The target is the electron transfer subunit of dihydroorotate dehydrogenase B (NAD(+)).

Target sequence: MDRKFLTIMRNEPVTHDTRFMELAGDCREITKPGQFLNIRLDGCFLRRPISIYDWTEDRVSILYKVVGKGTRQMADMHPGENLDVLLPLGNGFRTDLHGRKPVLIGGGIGMPPMYGVAKALRRDFPDLPVQVILGFNTAEDILPTEAFRKLDIEPVITTADGSAGMKGFVTDALEQTEQDYVFACGPEPMLRAVWPLAEDGQFSFEERMGCGFGACMGCSCRTKYGTKRICKDGPVLMREEIIW

Starting nanobody, numbered sequentially along the chain: EVQLLESGGGLVQAGDSLRLSCAASGRTDSLIAMGWFRQAPGKEREFVAAIELLGGDPYYADSVKGRFTISRDNAKNTVYLQMNSLKPEDTAIYYCAANSHYYDGDEPSESFFQYWGQGTQVTVSS

Co-folded model of the target and the binder:
Amino acid sequence: MDRKFLTIMRNEPVTHDTRFMELAGDCREITKPGQFLNIRLDGCFLRRPISIYDWTEDRVSILYKVVGKGTRQMADMHPGENLDVLLPLGNGFRTDLHGRKPVLIGGGIGMPPMYGVAKALRRDFPDLPVQVILGFNTAEDILPTEAFRKLDIEPVITTADGSAGMKGFVTDALEQTEQDYVFACGPEPMLRAVWPLAEDGQFSFEERMGCGFGACMGCSCRTKYGTKRICKDGPVLMREEIIW
Amino acid sequence: EVQLLESGGGLVQAGDSLRLSCAASGRTDSLIAMGWFRQAPGKEREFVAAIELLGGDPYYADSVKGRFTISRDNAKNTVYLQMNSLKPEDTAIYYCAANSHYYDGDEPSESFFQYWGQGTQVTVSS
């Protein structure tokens, strides 16, 4: 983890409340899908934690919701401006699978880490069948999925209101899917619902990185082996260590 | 559970300096920010300074900017408030506060911090 000043290359809307941003600079320390970065914004007390979408040695991209003062500030910035960024943070996903039948489950803004996992699996295990399920509340919330298609993966889309794809939740699609290993990232209610349907897997608790909704859900989480620090030893937990 | 222990308060003359310390113990690995609030007699508790523990970014109330410096020692789970050029108006009980929740807001507020110390008295005589 290191502090860097990265240059905005792109900053574009992708839905009504979500934007894509690409940053240029030294990104060689990013090693695993599911890592995140913290952005400093003038006049904001805390850095904004945001999951890494894609990266190269000299680029990193993110998807971020415009939800408060800090992310509104980000939305108004232009190419050529610099951002003060801490990267990378978090443990990331382990993608060294052998002989498994994985399914990747992304809820809302939990999609970017699932793309990172899909890309890593395609790179390291090109013959491995990779299945992706993405859940949203309504059709207007659906994030662009072309990146998955470039990996030769057609995601199954669920919408809670049935306005696009399959009506229902990611668990409805998961129950119709043959799998033995689950990668999941999304809201904690989604993770809680997916967990009993998975015998093995990895779950990212990214709401705990920057959740302003909850009581004492901070930068740590409890496991059956002890408490883990989210910015270093989480947010990714193995399925078997999770306590609800 | 996080416990905060302040030290370094006392009686000083106007223009003097004082250094406050706040040691955190317990489950400190979840903390993202620590800081200081103060309460003068008959006034509401007010924000003084805070520091984001991961990046070390400091934040100051306008009334103390340029005179007070907040710093941290992550190895000791301790935050320091160096108070220079003290004025009688700085007389207050100084409380250490800590937070483990992210908040996408403007400024630190009392309701944002979940852990509090007992306070240490600072008295600045004219």
């Amino acid at each position: 983890m290191d502090r860097k000043f990265l240059t905005i290359m792109r900053n574009e809307p992708v839905t009504h409340d979500t934007r894509f941003m690409e940053l240029a600079g030294d990104c060689r320390e990013i090693t695993k899908p599911g890592q995140f970065l913290n952005i400093r914004l003038d006049g904001c007390f805390l850095r904004r934690p945001i999951s890494i979408y894609d990266w190269t040695e000299d680029r990193v991209s993110i998807l971020y919701k415009v939800v408060g003062k800090g992310t509104r500030q980000m939305a108004d910035m232009h190419p050529g401006e610099n951002l003060d960024v801490l990267l990378p943070l978090g443990n990331g996903f382990r993608t060294d699978l052998h002989g498994r039948k994985p399914v990747l489950i992304g809820g809302g803004i939990g999609m970017p880490p699932m793309y990172g996992v899909a890309k890593a699996l395609r790179r390291d295990f090109p013959d491995l069948p990779v299945q992706v399920i993405l859940g949203f509340n309504t059709a207007e919330d659906i994030l662009p999925t072309e990146a998955f298609r470039k990996l030769d993966i057609e995601p199954v889309i669920t919408t809670a209101d049935g306005s696009a794809g399959m009506k229902g939740f990611v668990t409805d699609a998961l129950e119709q899917t043959e799998q033995d290993y689950v990668f999941a990232c999304g809201p904690e209610p989604m993770l809680r619902a997916v967990w009993p349907l998975a015998e093995d897997g990895q779950f990212s608790f990214e709401e705990r990185m920057g959740c302003g909704f909850g009581a004492c859900m901070g930068c740590s989480c409890r496991t059956k082996y002890g408490t883990k620090r989210i910015c270093k030893d989480g947010p990714v937990l193995m399925r078997e260590e999770i306590i609800w | 559970e996080v416990q905060l222990l302040e030290s370094g308060g006392g009686l000083v003359q106007a223009g003097d300096s004082l250094r406050l310390s706040c040691a955190a113990s317990g489950r400190t690995d979840s903390l993202i920010a620590m800081g200081w609030f103060r309460q003068a007699p008959g006034k509401e508790r007010e924000f003084v300074a805070a520091i984001e523990l991961l990046g070390g970014d400091p934040y100051y109330a306008d009334s103390v900017k340029g005179r007070f410096t907040i710093s941290r020692d992550n190895a000791k789970n301790t935050v320091y408030l160096q108070m220079n050029s003290l004025k009688p108006e700085d007389t207050a009980i100084y409380y250490c506060a800590a937070n483990s929740h992210y908040y996408d807001g403007d400024e630190p507020s009392e309701s944002f911090f979940q852990y509090w110390g007992q306070g240490t008295q600072v008295t600045v005589s004219s």

Every structure here is modelled, and every verdict on binding is a prediction drawn from that model rather than a measurement.

We begin with S100V/F112L in the binder's CDR3, which leaves predicted binding essentially unchanged. Ser100 makes a backbone hydrogen bond with the target's Cys219, whereas valine only grazes that loop. Neither phenylalanine nor leucine at 112 keeps hold of the target. The starting sequence remains the working design.

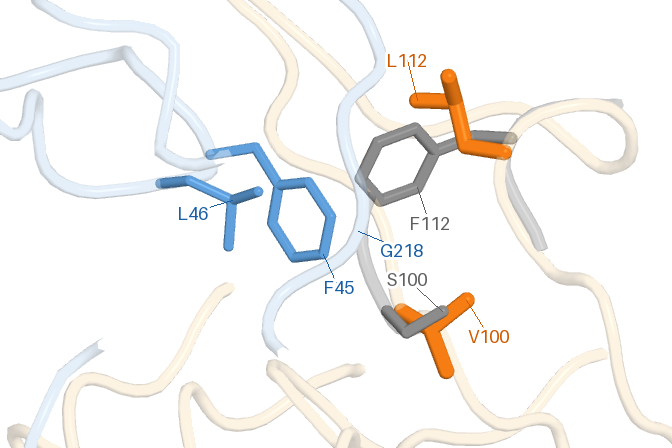
S100V/F112L near target Phe45, Leu46 and Gly218, with old side chains in gray, new ones in orange and target residues in blue. Throughout, dashed lines are the polar contacts of just the one model drawn; the text counts only contacts that most of the models share.

Round two, R27I/Y59Q, is predicted to weaken binding. Ile27 in CDR1 gains packing against the target's Thr227. In CDR2, however, Tyr59 lies against target Cys44 and Phe45, and glutamine keeps only Phe45, which the binder's Phe113 also lets go. Thinner cover over this greasy loop may be the cost, and we keep neither change.

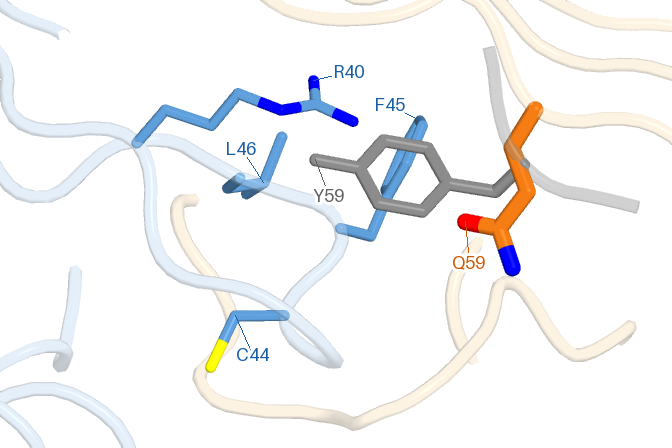
Y59Q beside target Arg40, Cys44, Phe45 and Leu46.

Next comes R27I/S30D/D57L/P108Y, which is predicted to weaken binding sharply. The model cannot place this binder reliably, so we have only the old contacts to go on. Asp57 in CDR2 forms salt bridges with the target's Arg40 and Arg47, which leucine cannot do, and Pro108 rests on target Phe45. Either change could matter, but with four at once we cannot assign blame. All are dropped.

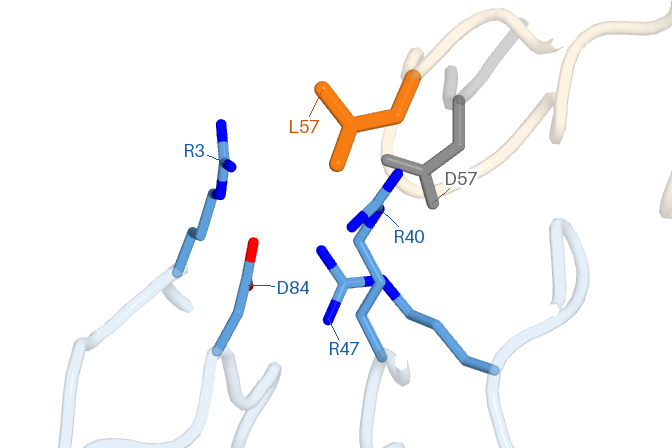
D57L among target Arg3, Arg40, Arg47 and Asp84.

With G105A/F112L, the prediction is stronger binding. Gly105 only brushes the target, while Ala105 makes a backbone hydrogen bond to target Arg48, and Leu112 now packs against target Phe45. The binder's Tyr59, His101 and Tyr102 each gain a hydrogen bond too. Alanine is less flexible than glycine and may steady CDR3, which could explain why Leu112 finds a contact it lacked in round one. This becomes the working design.

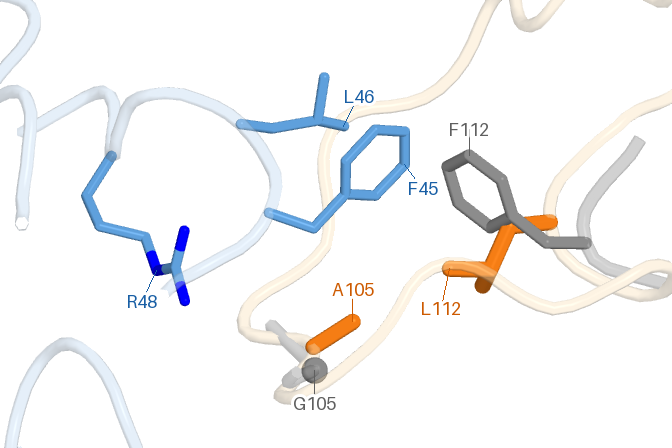
G105A/F112L with target Phe45, Leu46 and Arg48.

Round five tries S30H/P108F, and predicted binding weakens. The larger rings buy nothing: His30 skims target Cys219 and Ser220 much as serine does, and Phe108 meets target Phe45 as proline does. Meanwhile, the binder's His101 and Ala105 lose their newly won hydrogen bonds, perhaps because the proline helps shape CDR3. We set the pair aside.

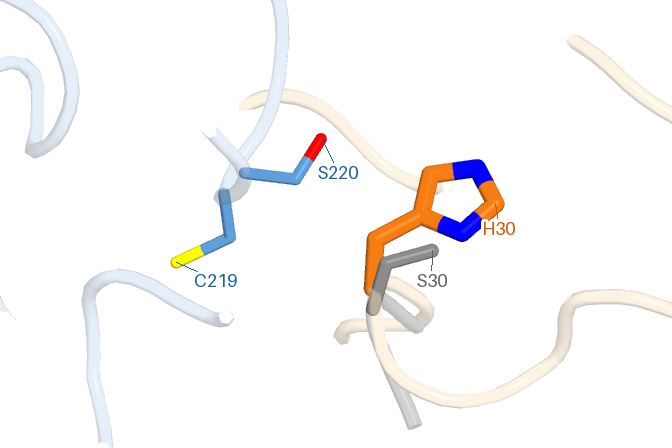
S30H next to target Cys219 and Ser220.

Y59L/N99D is predicted to weaken binding greatly, with no dependable pose to inspect. In the working design, Tyr59 packs on target Phe45 and hydrogen-bonds to the backbone of target Leu46, while Asn99 in CDR3 lies at the edge of that leucine. The pair removes a hydroxyl and puts a charge near a hydrophobic patch. We cannot separate those effects here, and the working design stands.

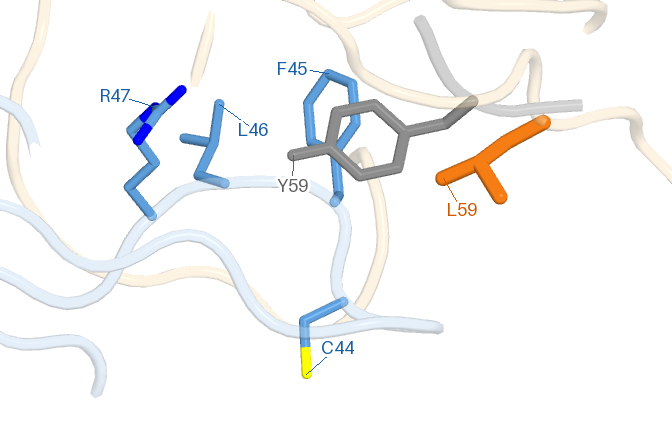
Y59L alongside target Cys44, Phe45, Leu46 and Arg47.

In round seven, A50V/D104V also brings a large predicted loss and leaves the pose uncertain. Ala50 in CDR2 sits against the target's Phe45, where a branched side chain may not fit. Asp104 in CDR3 forms a salt bridge with target Arg48, and valine gives that up with little reach to offer in return. Neither is kept.

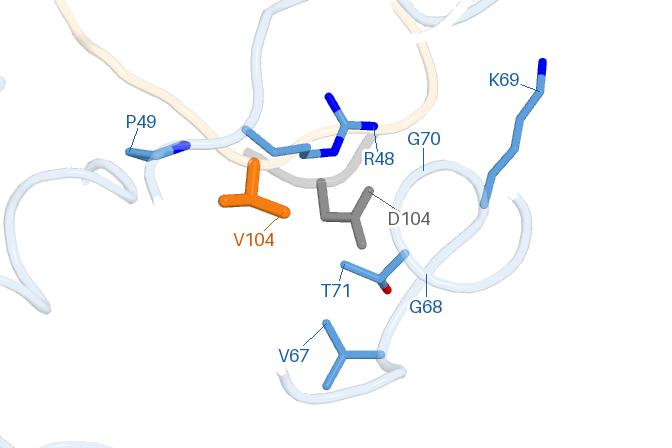
D104V near target Arg48, Pro49 and the stretch from Val67 to Thr71.

Now take E52Q/G55A/Y59H/D104Y, which is predicted to strengthen binding. The pose shifts. Tyr104 trades the aspartate's salt bridge for a hydrogen bond to target Arg48, and spreads over target residues Leu46 through Pro49, Gly214 and Ala215. A broad ring with a polar tip seems well suited to this mixed surface. In CDR2, Ala55 packs on target Leu86 and His59 covers target Gly43 through Phe45, while Gln52 loses the glutamate's hold on target Arg47. All four changes enter the working design.

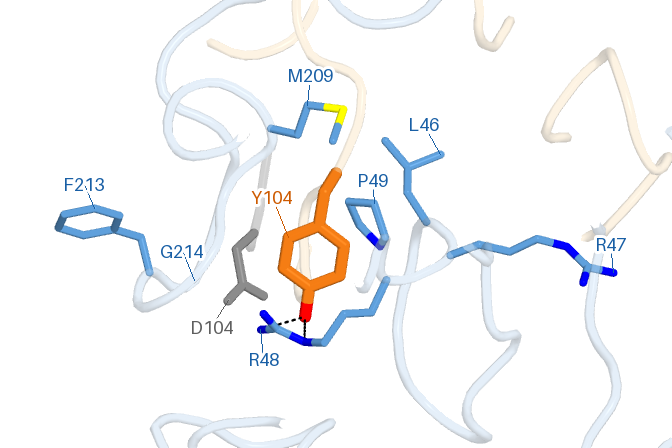
D104Y, with the old binder laid onto the new pose, among target Leu46 to Pro49, Met209, Phe213 and Gly214.

For D29F/Y102W, the model predicts much weaker binding. The backbone hydrogen bond between Asp29 in CDR1 and target Lys232 disappears with phenylalanine. Trp102 in CDR3 keeps the tyrosine's packing on target Cys216 and Gly218 and even adds Met217. These contacts do not explain so large a drop. The pair is discarded.

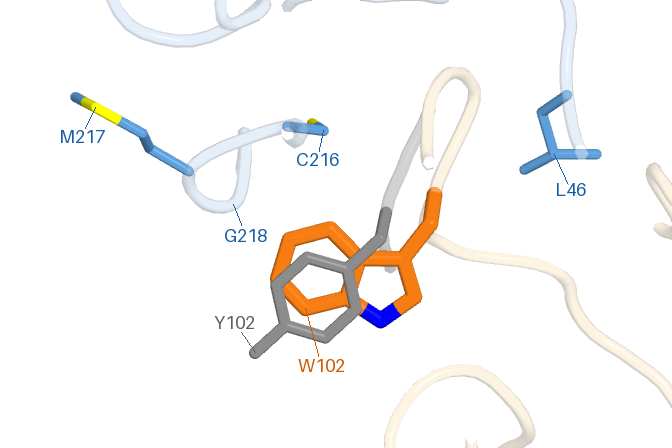
Y102W beside target Leu46, Cys216, Met217 and Gly218.

Round ten, Q52E/H59Y, reverses two earlier changes and is predicted to strengthen binding. The pose moves again. Glu52 packs on target Leu46 as glutamine does, and Tyr59 lies along target Cys44, Phe45 and Leu46. The binder's Tyr102 leaves target Cys216 for Leu46, Cys231 and the backbone of Arg47. We carry this forward, and it tells us something: G55A/D104Y improves on the round-four design without its two companions. Since Ala55 has now lost its packing, Tyr104 is the likelier contributor.

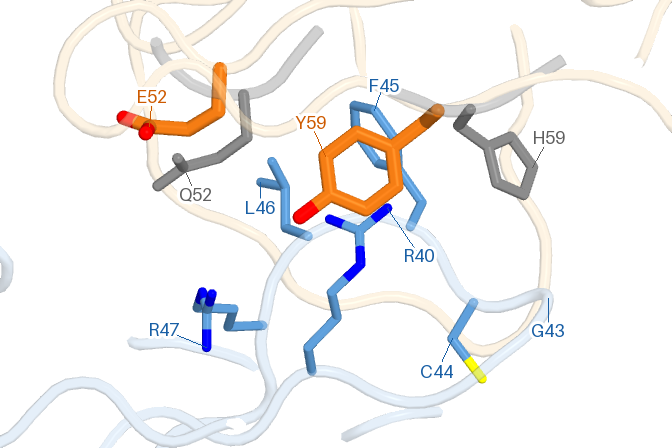
Q52E/H59Y near target Arg40 and the loop from Gly43 to Arg47.

L53W/S100V/H101K/Y104D is predicted to weaken binding substantially. In a shifted pose, Asp104 regains its salt bridge to target Arg48 and hydrogen-bonds to target Gly68, Gly70 and Thr71, but gives up the tyrosine's packing on Leu41, Cys44 and Arg47. Val100 loses a backbone hydrogen bond to target Arg229, Lys101 leaves target Gly218 and Cys219, and Trp53 makes no lasting contact. The new polar bonds apparently cannot cover these losses, so we stay with the working design.

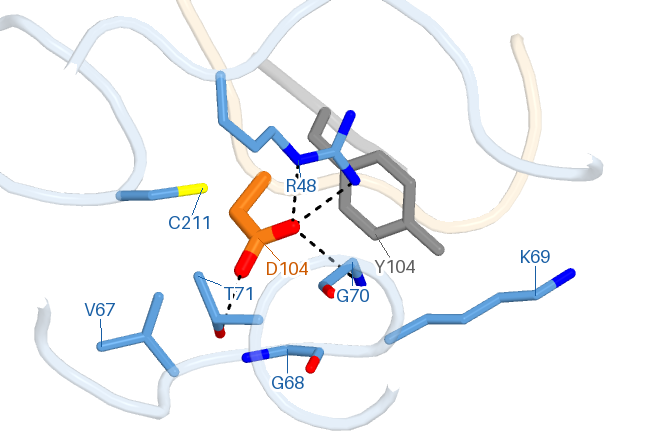
Y104D, with the old binder laid onto the new pose, near target Arg48, Val67 to Thr71 and Cys211.

Predicted binding also falls steeply with S30V/Y104H/S111D/F113Y. His104 settles on target Gly214 and Ala215, away from the arginines the tyrosine lies against. Tyr113 scarcely reaches target Phe45, which Phe113 packs against. Val30 loses serine's backbone hydrogen bond to target Arg229, and Asp111 finds no steady partner. Several supports go at once, and none of these changes survives.

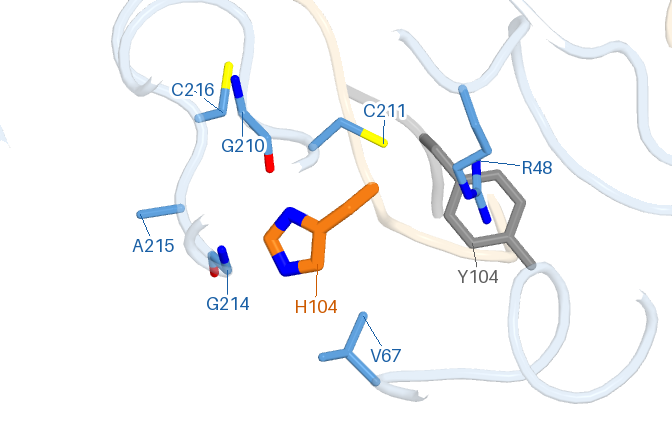
Y104H, with the old binder laid onto the new pose, among target Arg48, Val67, Gly210, Cys211 and Gly214 to Cys216.

Round thirteen makes two aromatic swaps in CDR3, H101Y/Y103F, and they are predicted to weaken binding. Tyr103 packs along target Cys216, Met217 and Gly218 and hydrogen-bonds to that loop's backbone, whereas phenylalanine touches only Gly214. Tyr101 slides from the histidine's place on target Gly218 and Cys219 toward Ser220. The hydroxyl at 103 may be what locates the ring, although this pair cannot prove it. We keep the original residues.

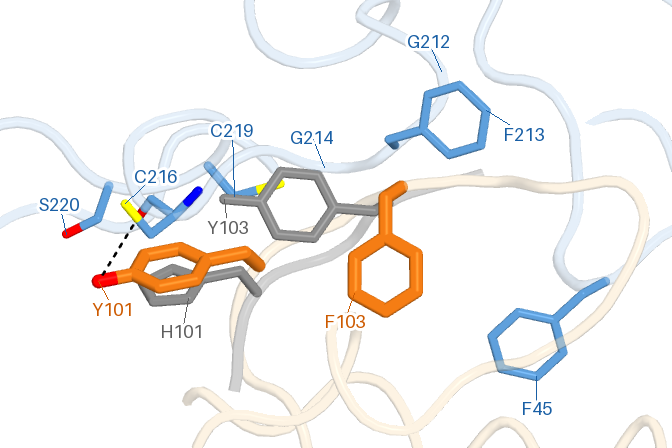
H101Y/Y103F with target Phe45, Gly212 to Gly214, Cys216, Cys219 and Ser220.

With E52R/Y103P/Y104E/L112T, we get a severe predicted weakening and no trustworthy pose. The changes remove both tyrosine rings, shrink the leucine that sits on target Phe45, and reverse a charge near target Leu46 and Arg47. Proline also restricts the CDR3 backbone. Any of these could contribute, and the working design is unchanged.

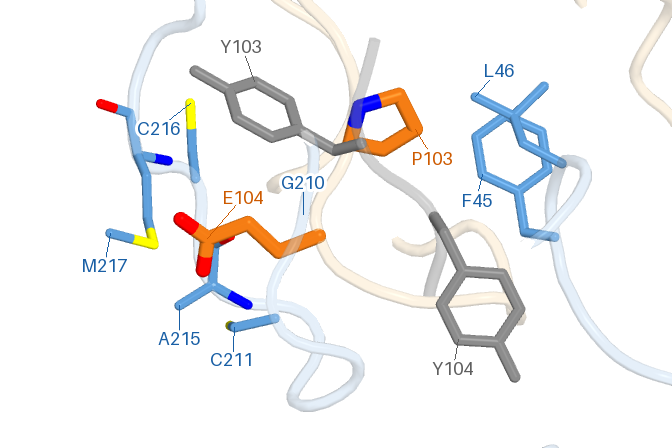
Y103P/Y104E, with the variant laid onto the earlier design's pose, near target Phe45, Leu46, Gly210, Cys211 and Ala215 to Met217.

Y104R/D106G is predicted to weaken binding by a wide margin. Arg104 keeps little of the tyrosine's packing and puts a positive charge beside the target's Arg48. Gly106 loses the aspartate's hydrogen bonds to the backbone of target Lys69 and Gly70, in a helix, and the binder's Glu107 loses its salt bridge to that lysine. Repulsion and a lost polar anchor are both plausible causes. We leave the pair behind.

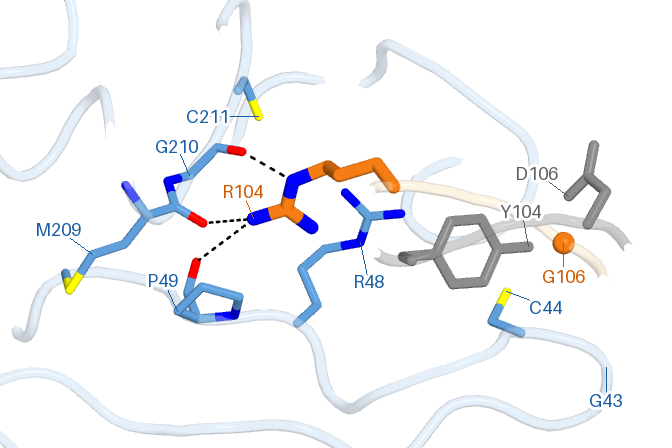
Y104R/D106G, with the old binder laid onto the new pose, near target Gly43, Cys44, Arg48, Pro49 and Met209 to Cys211.

Round sixteen, Y59L/N99T, is predicted to strengthen binding. Leu59 packs on target Gly43, Cys44 and Phe45, giving up the tyrosine's contact with Leu46, while Thr99 stays as peripheral as asparagine. Around them, the binder's Ile32 picks up target Leu46, Ala33 meets Phe45, and Tyr104 reaches Pro49. Recall that Y59L also appears in round six. Leucine is evidently acceptable here, so that earlier loss probably reflects Asp99 or the different background. Both changes join the working design.

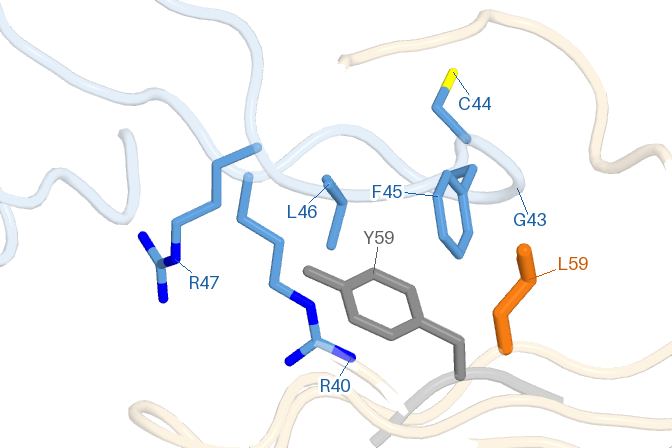
Y59L beside target Arg40 and the loop from Gly43 to Arg47.

That gives us the best design of the run, which carries G55A/Y59L/N99T/D104Y/G105A/F112L. Its modelled interface is confident, and it is predicted to bind far more strongly than the starting nanobody.

Final sequence: EVQLLESGGGLVQAGDSLRLSCAASGRTDSLIAMGWFRQAPGKEREFVAAIELLAGDPLYADSVKGRFTISRDNAKNTVYLQMNSLKPEDTAIYYCAATSHYYYADEPSESLFQYWGQGTQVTVSS

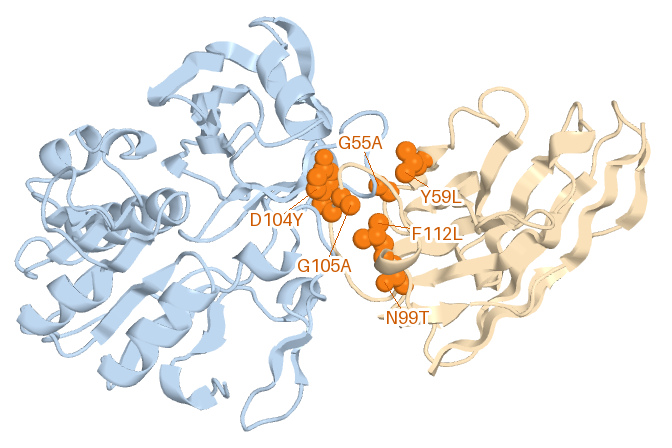
The whole final complex, with the target in pale blue, the binder in pale orange and side chains that differ from the start as orange spheres.

So what does this target want? The predictions favor, first, a snug hydrophobic wrap around its Phe45 and Leu46, supplied by the binder's Ile32, Ala33, Leu59, Leu112 and Phe113. Position 59 need not be aromatic, provided it covers that loop.

Second, they favor tyrosines at binder positions 102, 103 and 104, each combining broad packing with hydrogen bonding. Tyr102 reaches target Asn38, Leu46 and Pro49, Tyr103 lies along the target's 208 to 217 stretch, and Tyr104 spans target Leu41, Cys44 and Arg47 through Pro49. On either side, Ser100 and His101 hold target Arg229 and Gly218 through Ser220, and a small Ala105 pairs its backbone with target Phe45.

Third, they favor acidic residues facing the target's basic ones, with Asp57 at Arg40 and Arg47, and Asp106 and Glu107 at Lys69.

The predictions argue against replacing those tyrosines, stripping those acids, putting a positive charge beside target Arg48, or adding bulk at binder positions 50 and 108. Charge at 99 is also suspect. Because every round makes several changes together, take these as patterns across the predictions rather than verdicts on single residues.